Target: the major allergen from Styela, possibly a single domain of it.

Target sequence: MAFAGTYVLTGRVNYEKFAEASGATPEQIAKGKDVKPKTEITVNGDTYTVKRIFPNQTTTNTFTLGVPTELTLVEGKKAKATVTLEGGKLITQNENSKSVTELSGSELKETITFKGETMSRTSTRA

Starting minibinder sequence: GDEDDEEIARTLLSIIENFPLFPELALFFTKEDAREKIEDVDDDDLYDEAEEKIDEIFGAADDDD

The two are predicted to dock like this:
């Protein structure tokens, strides 16, 4: 299974409900609807480089499967995560949540579940 | 009550750790927003823990005004 490629956002599922449960204000929720990142993934063995491209910033993170890594994300934010590959899906696990990245044909789906709410983001290989 | 507020604060901090995976939230959720969510927390140890996590995620006051 090759996640390598460039992906362009096509849609979201349950974004507003997840954002409300997460404490986001109506204004923050409205702004987030307009976020349309491009995602570039390169793979070298068990090592992945994920680049997310926004109008005013780009983030790049490199991790190796099973190795705890500190990610540097938008606005300089930090997150500690360990990514594994299970059943052809990338599983990102940290202290309090789980996210799943899976590929079906040319469609990349990224899902996060927290406190019974699940948000997903779908992108298509460019 | 206060226990509900503390659970909400812990939930928000957990989400803040995961928001960077979904920039839809991370781009617009500021350090001040996180601090506002915990400002009414009574438990000093929980408040201190939450504040430390906020500093870890958003970067300690490197140009705080």
């Amino acid at each position: 299974m090759a996640f390598a490629g460039t992906y362009v956002l096509t849609g979201r599922v349950n974004y507003e409900k997840f954002a409300e449960a997460s404490g986001a204000t109506p204004e923050q929720i409205a702004k987030g609807k307009d976020v349309k990142p491009k995602t570039e993934i390169t793979v070298n063995g068990d090592t992945y480089t994920v680049k997310r491209i926004f109008p005013n910033q780009t983030t790049t993170n490199t991790f190796t499967l099973g190795v705890p890594t500190e990610l540097t994300l938008v606005e300089g934010k930090k997150a500690k995560a360990t990514v594994t590959l299970e059943g052809g899906k990338l599983i990102t696990q940290n202290e309090n949540s789980k996210s799943v990245t899976e590929l079906s044909g040319s469609e990349l789906k990224e899902t996060i579940t927290f406190k019974g709410e699940t948000m997903s983001r779908t992108s298509t290989r460019a | 009550g206060d226990e509900d507020d503390e659970e909400i604060a812990r939930t928000l901090l957990s989400i803040i750790e995961n928001f960077p995976l979904f920039p839809e939230l991370a781009l617009f959720f500021t350090k001040e927003d996180a601090r506002e969510k915990i400002e009414d927390v009574d438990d000093d140890d929980l408040y201190d823990e939450a504040e430390e996590k906020i500093d870890e995620i958003f970067g300690a006051a490197d140009d705080d005004d």

All structures and binding effects described here are inferred by computation; none has been observed experimentally.

## Variant 1: Glu7Arg + Glu24Asp

The predicted effect of Glu7Arg + Glu24Asp on the starting binder is negative. Binder Glu24, in helix 2, originally forms salt bridges with target Arg12 and Arg121, while binder Glu7 has no consistent partner. The variant cannot be placed reliably on the target. Aspartate may be too short to reach both arginines, although neither mutation is tested alone. The starting design remains the running best.

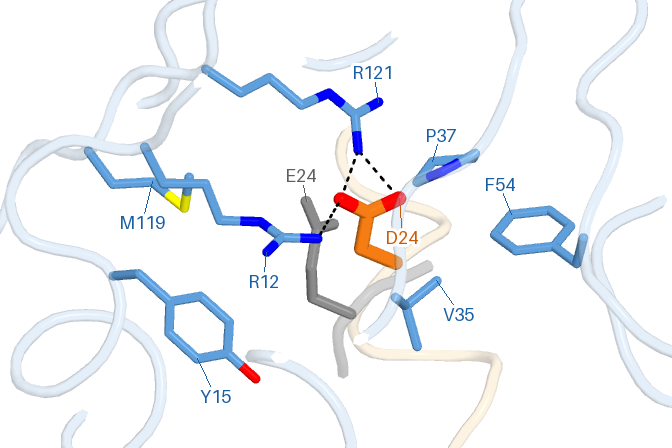
Binder Glu24Asp near target Arg12 and Arg121, with the old side chain gray, the new one orange and target residues blue. Throughout, dashed lines are the polar contacts of just the one model drawn; some don't hold up in repeat predictions, and the text doesn't count them.

## Variant 2: Leu21Phe + Ile57Val

With Leu21Phe + Ile57Val, the modelled interaction gets much stronger. In helix 1, binder Leu21 touches target Thr92 and Ser99. Phenylalanine keeps these, reaches target Ser97 and Ile112, and adds a backbone hydrogen bond to target Arg121. Binder Leu25 also gains contact with target Ser22.

In helix 4, binder Val57 behaves like the isoleucine, resting against target Lys77 and bonding backbone to backbone with Lys78. The contacts suggest that the aromatic ring fills its site better, but the mutations are not separated. Both enter the running best.

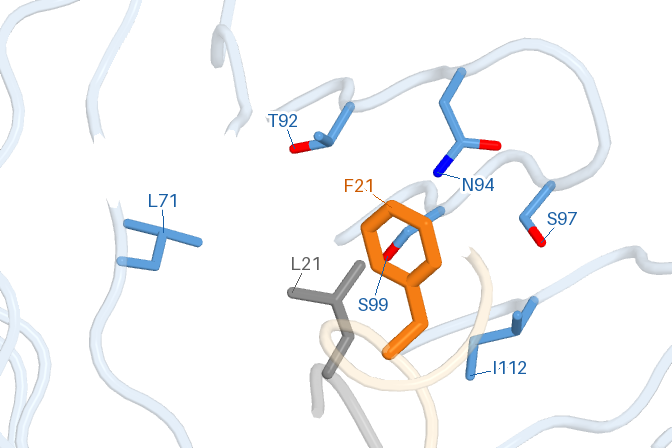
Binder Leu21Phe among target Thr92, Ser97, Ser99 and Ile112.

## Variant 3: Phe21Leu + Phe28Glu

Phe21Leu + Phe28Glu has a strongly negative predicted effect and is dropped. Binder Phe28, in helix 2, lies against target Lys31, Gly32 and Val35 in the running best; the variant has no dependable binding geometry. Removing the ring at 21 and bringing a carboxylate to a largely nonpolar contact at 28 could both contribute.

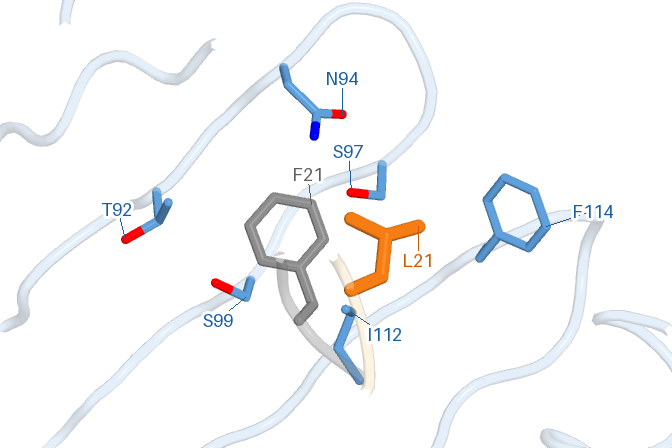
Binder Phe21Leu beside target Thr92, Ser97 and Ile112.

## Variant 4: Leu27Asp + Val57Ile

The modelled interaction becomes far weaker with Leu27Asp + Val57Ile, and neither is kept. Binder Leu27, in helix 2, occupies a hydrophobic patch of target Val35, Phe54 and Val74. The variant's placement is uncertain. Since isoleucine at 57 previously made the same contacts as valine, the cost of burying aspartate is the likelier cause.

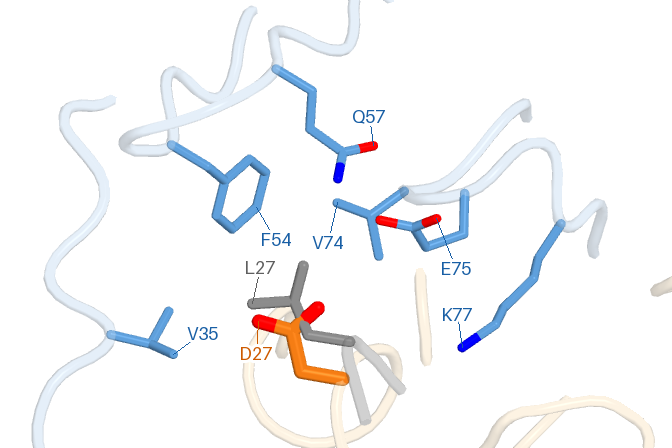
Binder Leu27Asp facing target Val35, Phe54 and Val74.

## Variant 5: Ile15Leu

For Ile15Leu, the predicted effect is negative. In helix 1, leucine keeps isoleucine's contact with target Ser22 and adds target Phe114. However, hydrogen bonds disappear from binder Ser14 to target Lys115 and from binder Glu17 to target Asn96. The different branching may nudge the helix out of position. Ile15 stays.

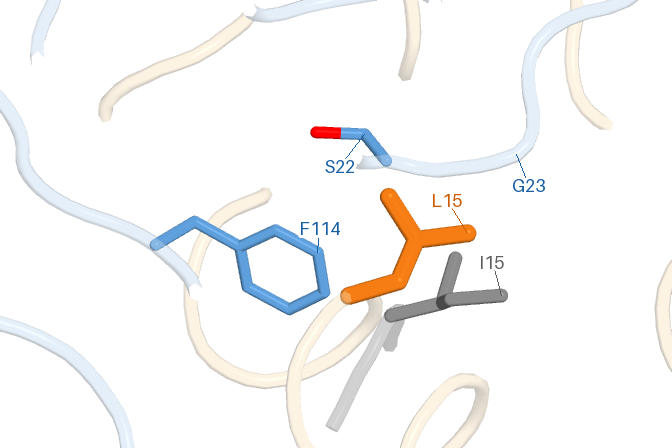
Binder Ile15Leu near target Ser22, Gly23 and Phe114.

## Variant 6: Phe21Leu + Glu24Asp

Phe21Leu + Glu24Asp makes the modelled interaction much weaker and is set aside. No trustworthy complex emerges. The pair shrinks both the binder ring that reaches target Ile112 and the acid that bridges target Arg12 and Arg121, so lost reach at either site is plausible.

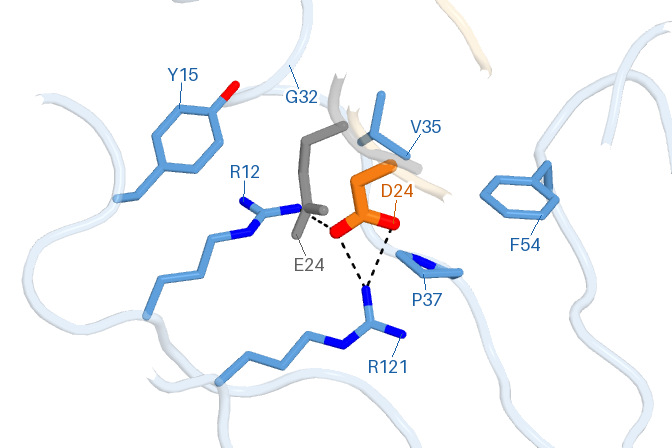
Binder Glu24Asp with target Arg12, Tyr15 and Arg121.

## Variant 7: Leu27Lys

The predicted effect of Leu27Lys is strongly negative, so Leu27 stays. The new contacts cannot be assigned with confidence. Lysine has a long aliphatic stem, but its charged tip probably suits target Val35, Phe54 and Val74 poorly, as these side chains cannot replace its surrounding water.

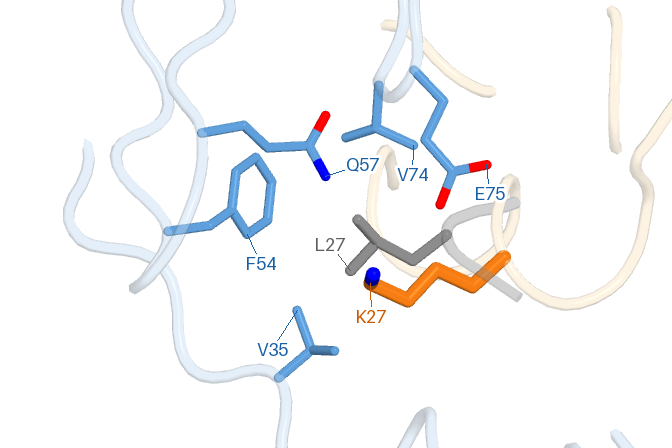
Binder Leu27Lys beside target Val35, Phe54, Val74 and Glu75.

## Variant 8: Leu27Glu

Leu27Glu leaves the modelled interaction far weaker and is not kept. Glutamate still touches target Val74, but loses Val35 and Phe54 and sits near the like charge of target Glu75. Binder Ser14 and Glu17 lose contacts too. With both charge signs disfavored, position 27 appears to need a nonpolar side chain.

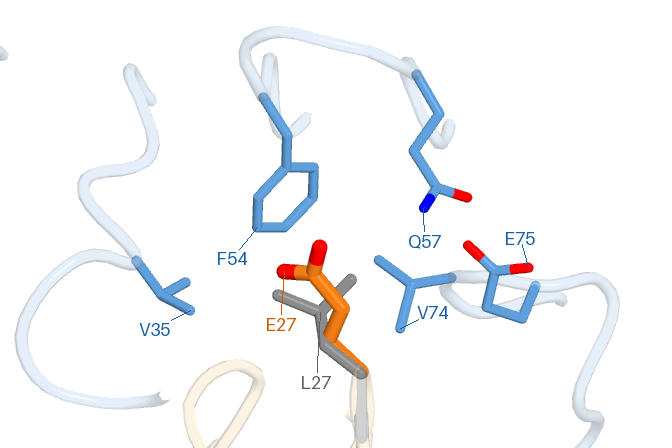
Binder Leu27Glu near target Phe54, Val74 and Glu75.

## Variant 9: Phe22Leu + Lys37Ala

Phe22Leu + Lys37Ala gives a negative predicted effect. Binder Phe22, in the loop after helix 1, spans target Tyr15, Phe18, Ala19, Ser22 and Met119; leucine retains only Phe18 and Met119. In helix 3, binder Lys37 merely grazes target Gly23, and alanine has no lasting contact.

Elsewhere, binder Ser14 and Ile15 lose contacts while Phe21 and Phe29 gain others. The missing ring is the more probable cause, though it is not isolated. Neither mutation is carried forward.

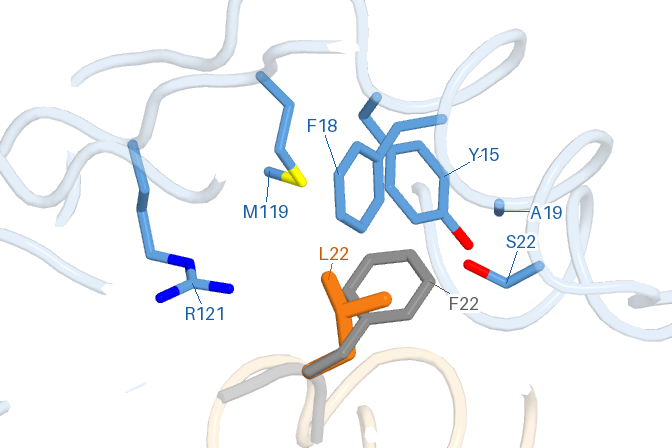
Binder Phe22Leu among target Tyr15, Phe18, Ala19, Ser22 and Met119.

## Variant 10: Asn18Phe + Leu27His

With Asn18Phe + Leu27His, the modelled interaction gets much weaker, and the pair is dropped. Binder Asn18, in helix 1, hydrogen-bonds to target Ser22 and Ser97, which a phenyl ring cannot do. Histidine meanwhile brings polarity to the hydrophobic site of binder Leu27. Either could explain why no convincing arrangement is found.

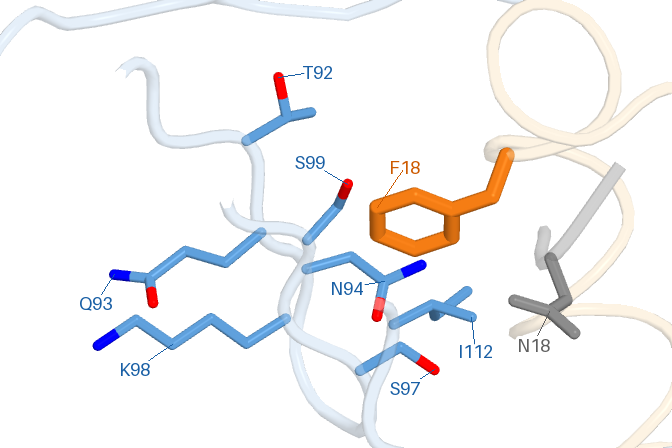
Binder Asn18Phe near target Asn94, Ser97 and Ile112.

## Variant 11: Asp2Glu + Pro20Ile

The predicted effect of Asp2Glu + Pro20Ile is roughly neutral. Both lie in helix 1, where neither acid at position 2 steadily engages the target. Isoleucine preserves binder Pro20's contacts with target Leu73 and Ala79 and adds Leu71, suggesting room for a larger nonpolar residue without evident benefit. The running best is unchanged.

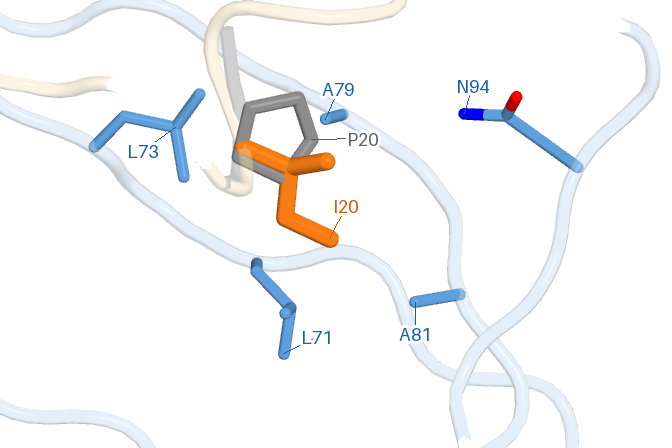
Binder Pro20Ile beside target Leu71, Leu73 and Ala79.

## Variant 12: Phe29Ser

Phe29Ser has a large negative predicted effect and is discarded. Binder Phe29, in the loop after helix 2, makes a backbone hydrogen bond to target Lys77. Serine could in principle do the same, yet the variant cannot be positioned reliably. The contacts do not explain this; the ring may support the binder's own fold.

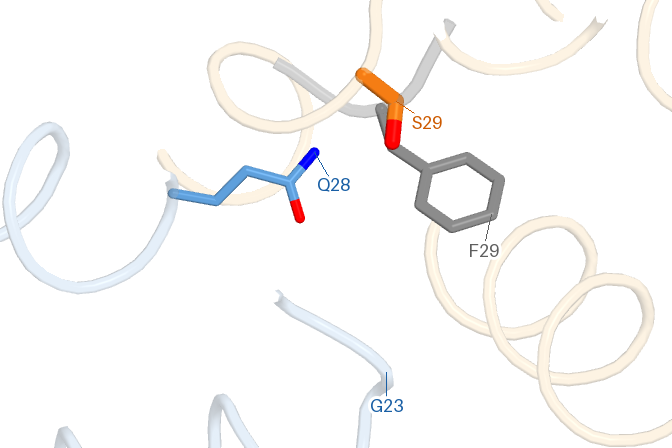
Binder Phe29Ser with target Gly23 and Gln28.

## Variant 13: Glu17Arg + Asn18Asp

Under Glu17Arg + Asn18Asp, the modelled interaction grows far weaker. Binder Glu17, in helix 1, sits near the like charge of target Glu95, with a backbone hydrogen bond to target Asn94 and a hydrogen bond to Asn96. Arginine only leans against Asn94. Binder Asp18 keeps the bond to target Ser97, loses that to Ser22, and trades Phe114 for Ile112.

Target Lys115 now pairs with binder Glu7 and Thr11 instead of Ser14, while binder Phe21 and Phe22 lose some packing. A disturbed hydrogen-bond network may outweigh any relief of repulsion. Neither mutation is kept.

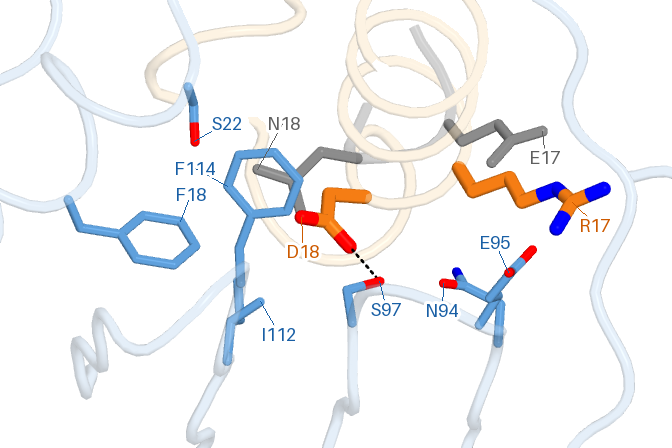
Binder Glu17Arg + Asn18Asp near target Ser22, Asn94, Glu95 and Ser97.

## Variant 14: Glu17Ser

For Glu17Ser, the predicted effect is positive. Serine preserves the backbone hydrogen bond to target Asn94 and the bond to Asn96, without placing a negative charge beside target Glu95. The gain probably comes from removing repulsion while keeping the bonds that the arginine-bearing variant loses. Ser17 joins the running best.

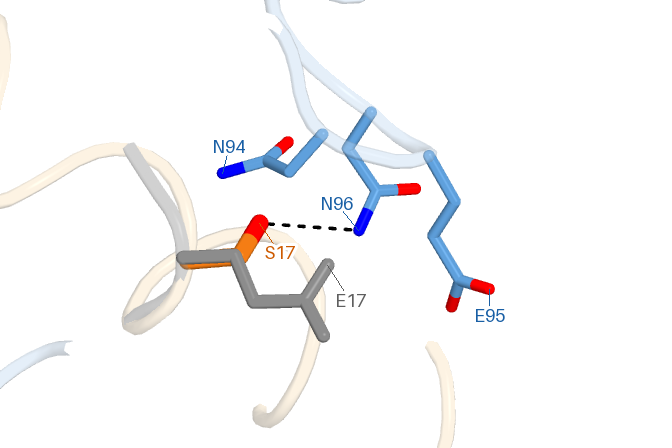
Binder Glu17Ser beside target Asn94, Glu95 and Asn96.

## Variant 15: Ile15Leu + Asp33Glu

Ile15Leu + Asp33Glu makes the modelled interaction much weaker and is dropped. In the running best, binder Ile15 touches target Ser22 and Gly23, and binder Asp33, in helix 3, hydrogen-bonds to target Gln28. The variant's geometry is unresolved. Leucine alone is unfavorable in variant 5, and a longer acid at 33 may add a further mismatch.

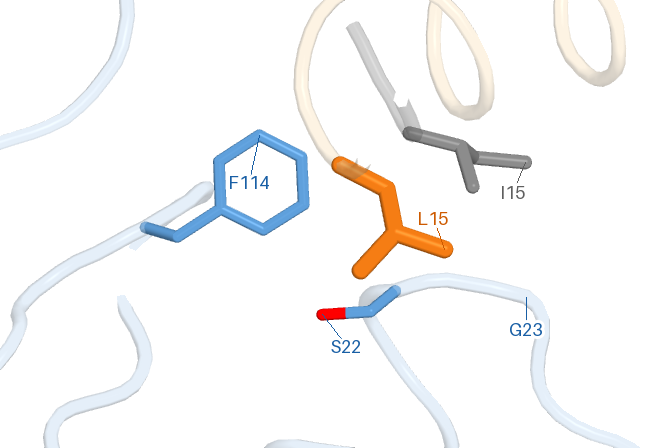
Binder Ile15Leu with target Ser22, Gly23 and Phe114.

## Variant 16: Arg10Asp + Ile15Leu

The predicted effect of Arg10Asp + Ile15Leu is negative, and the running best stands. Binder position 10, in helix 1, has no stable target partner before or after, and leucine keeps the contacts with target Ser22 and Gly23. The contacts offer no explanation, though the result agrees with the other Leu15 variants.

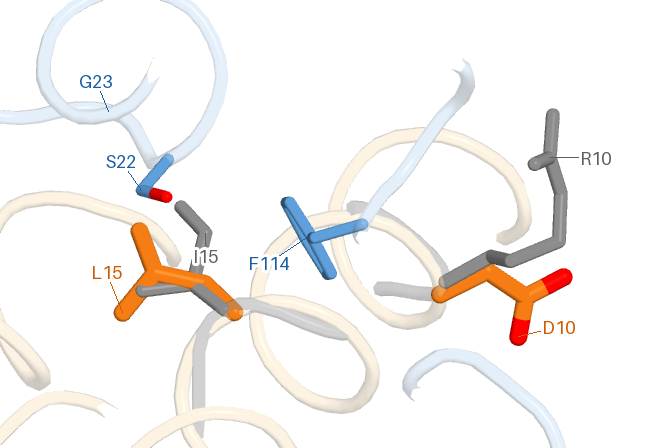
Binder Arg10Asp + Ile15Leu, shown with target Ser22, Gly23 and Phe114.

## Final design

The overall best is variant 14, carrying Glu17Ser + Leu21Phe + Ile57Val. Its interface is confidently predicted, and its modelled interaction is much stronger than that of the starting design.

Final sequence: GDEDDEEIARTLLSIISNFPFFPELALFFTKEDAREKIEDVDDDDLYDEAEEKIDEVFGAADDDD

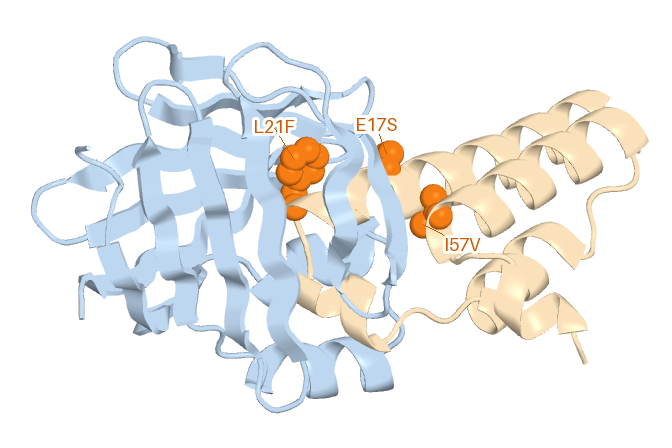
The final complex, with the target pale blue, the binder pale orange and the side chains from Glu17Ser + Leu21Phe + Ile57Val as orange spheres.

## What the predictions favor

The end of binder helix 1, the following loop and helix 2 carry most of the interface. The predictions favor phenylalanine at 21, 22 and 28, although that evidence comes from paired mutations. Single mutations support Leu27 against target Val35, Phe54 and Val74, phenylalanine over serine at binder position 29, and isoleucine over leucine at 15. Position 20 appears to accept proline or isoleucine, and valine or isoleucine at 57 makes the same contacts with target Lys77 and Lys78.

Around this nonpolar core, the favored polar residues are a small, neutral Ser17 beside target Glu95 and, less certainly, binder Asn18 between target Ser22 and Ser97, binder Glu24 reaching target Arg12 and Arg121, and binder Asp33 at target Gln28. On the binder, the predictions argue against either charge at 27, an acid at 17, a shorter acid at 24, and smaller or polar replacements for the rings at 21, 22, 28 and 29.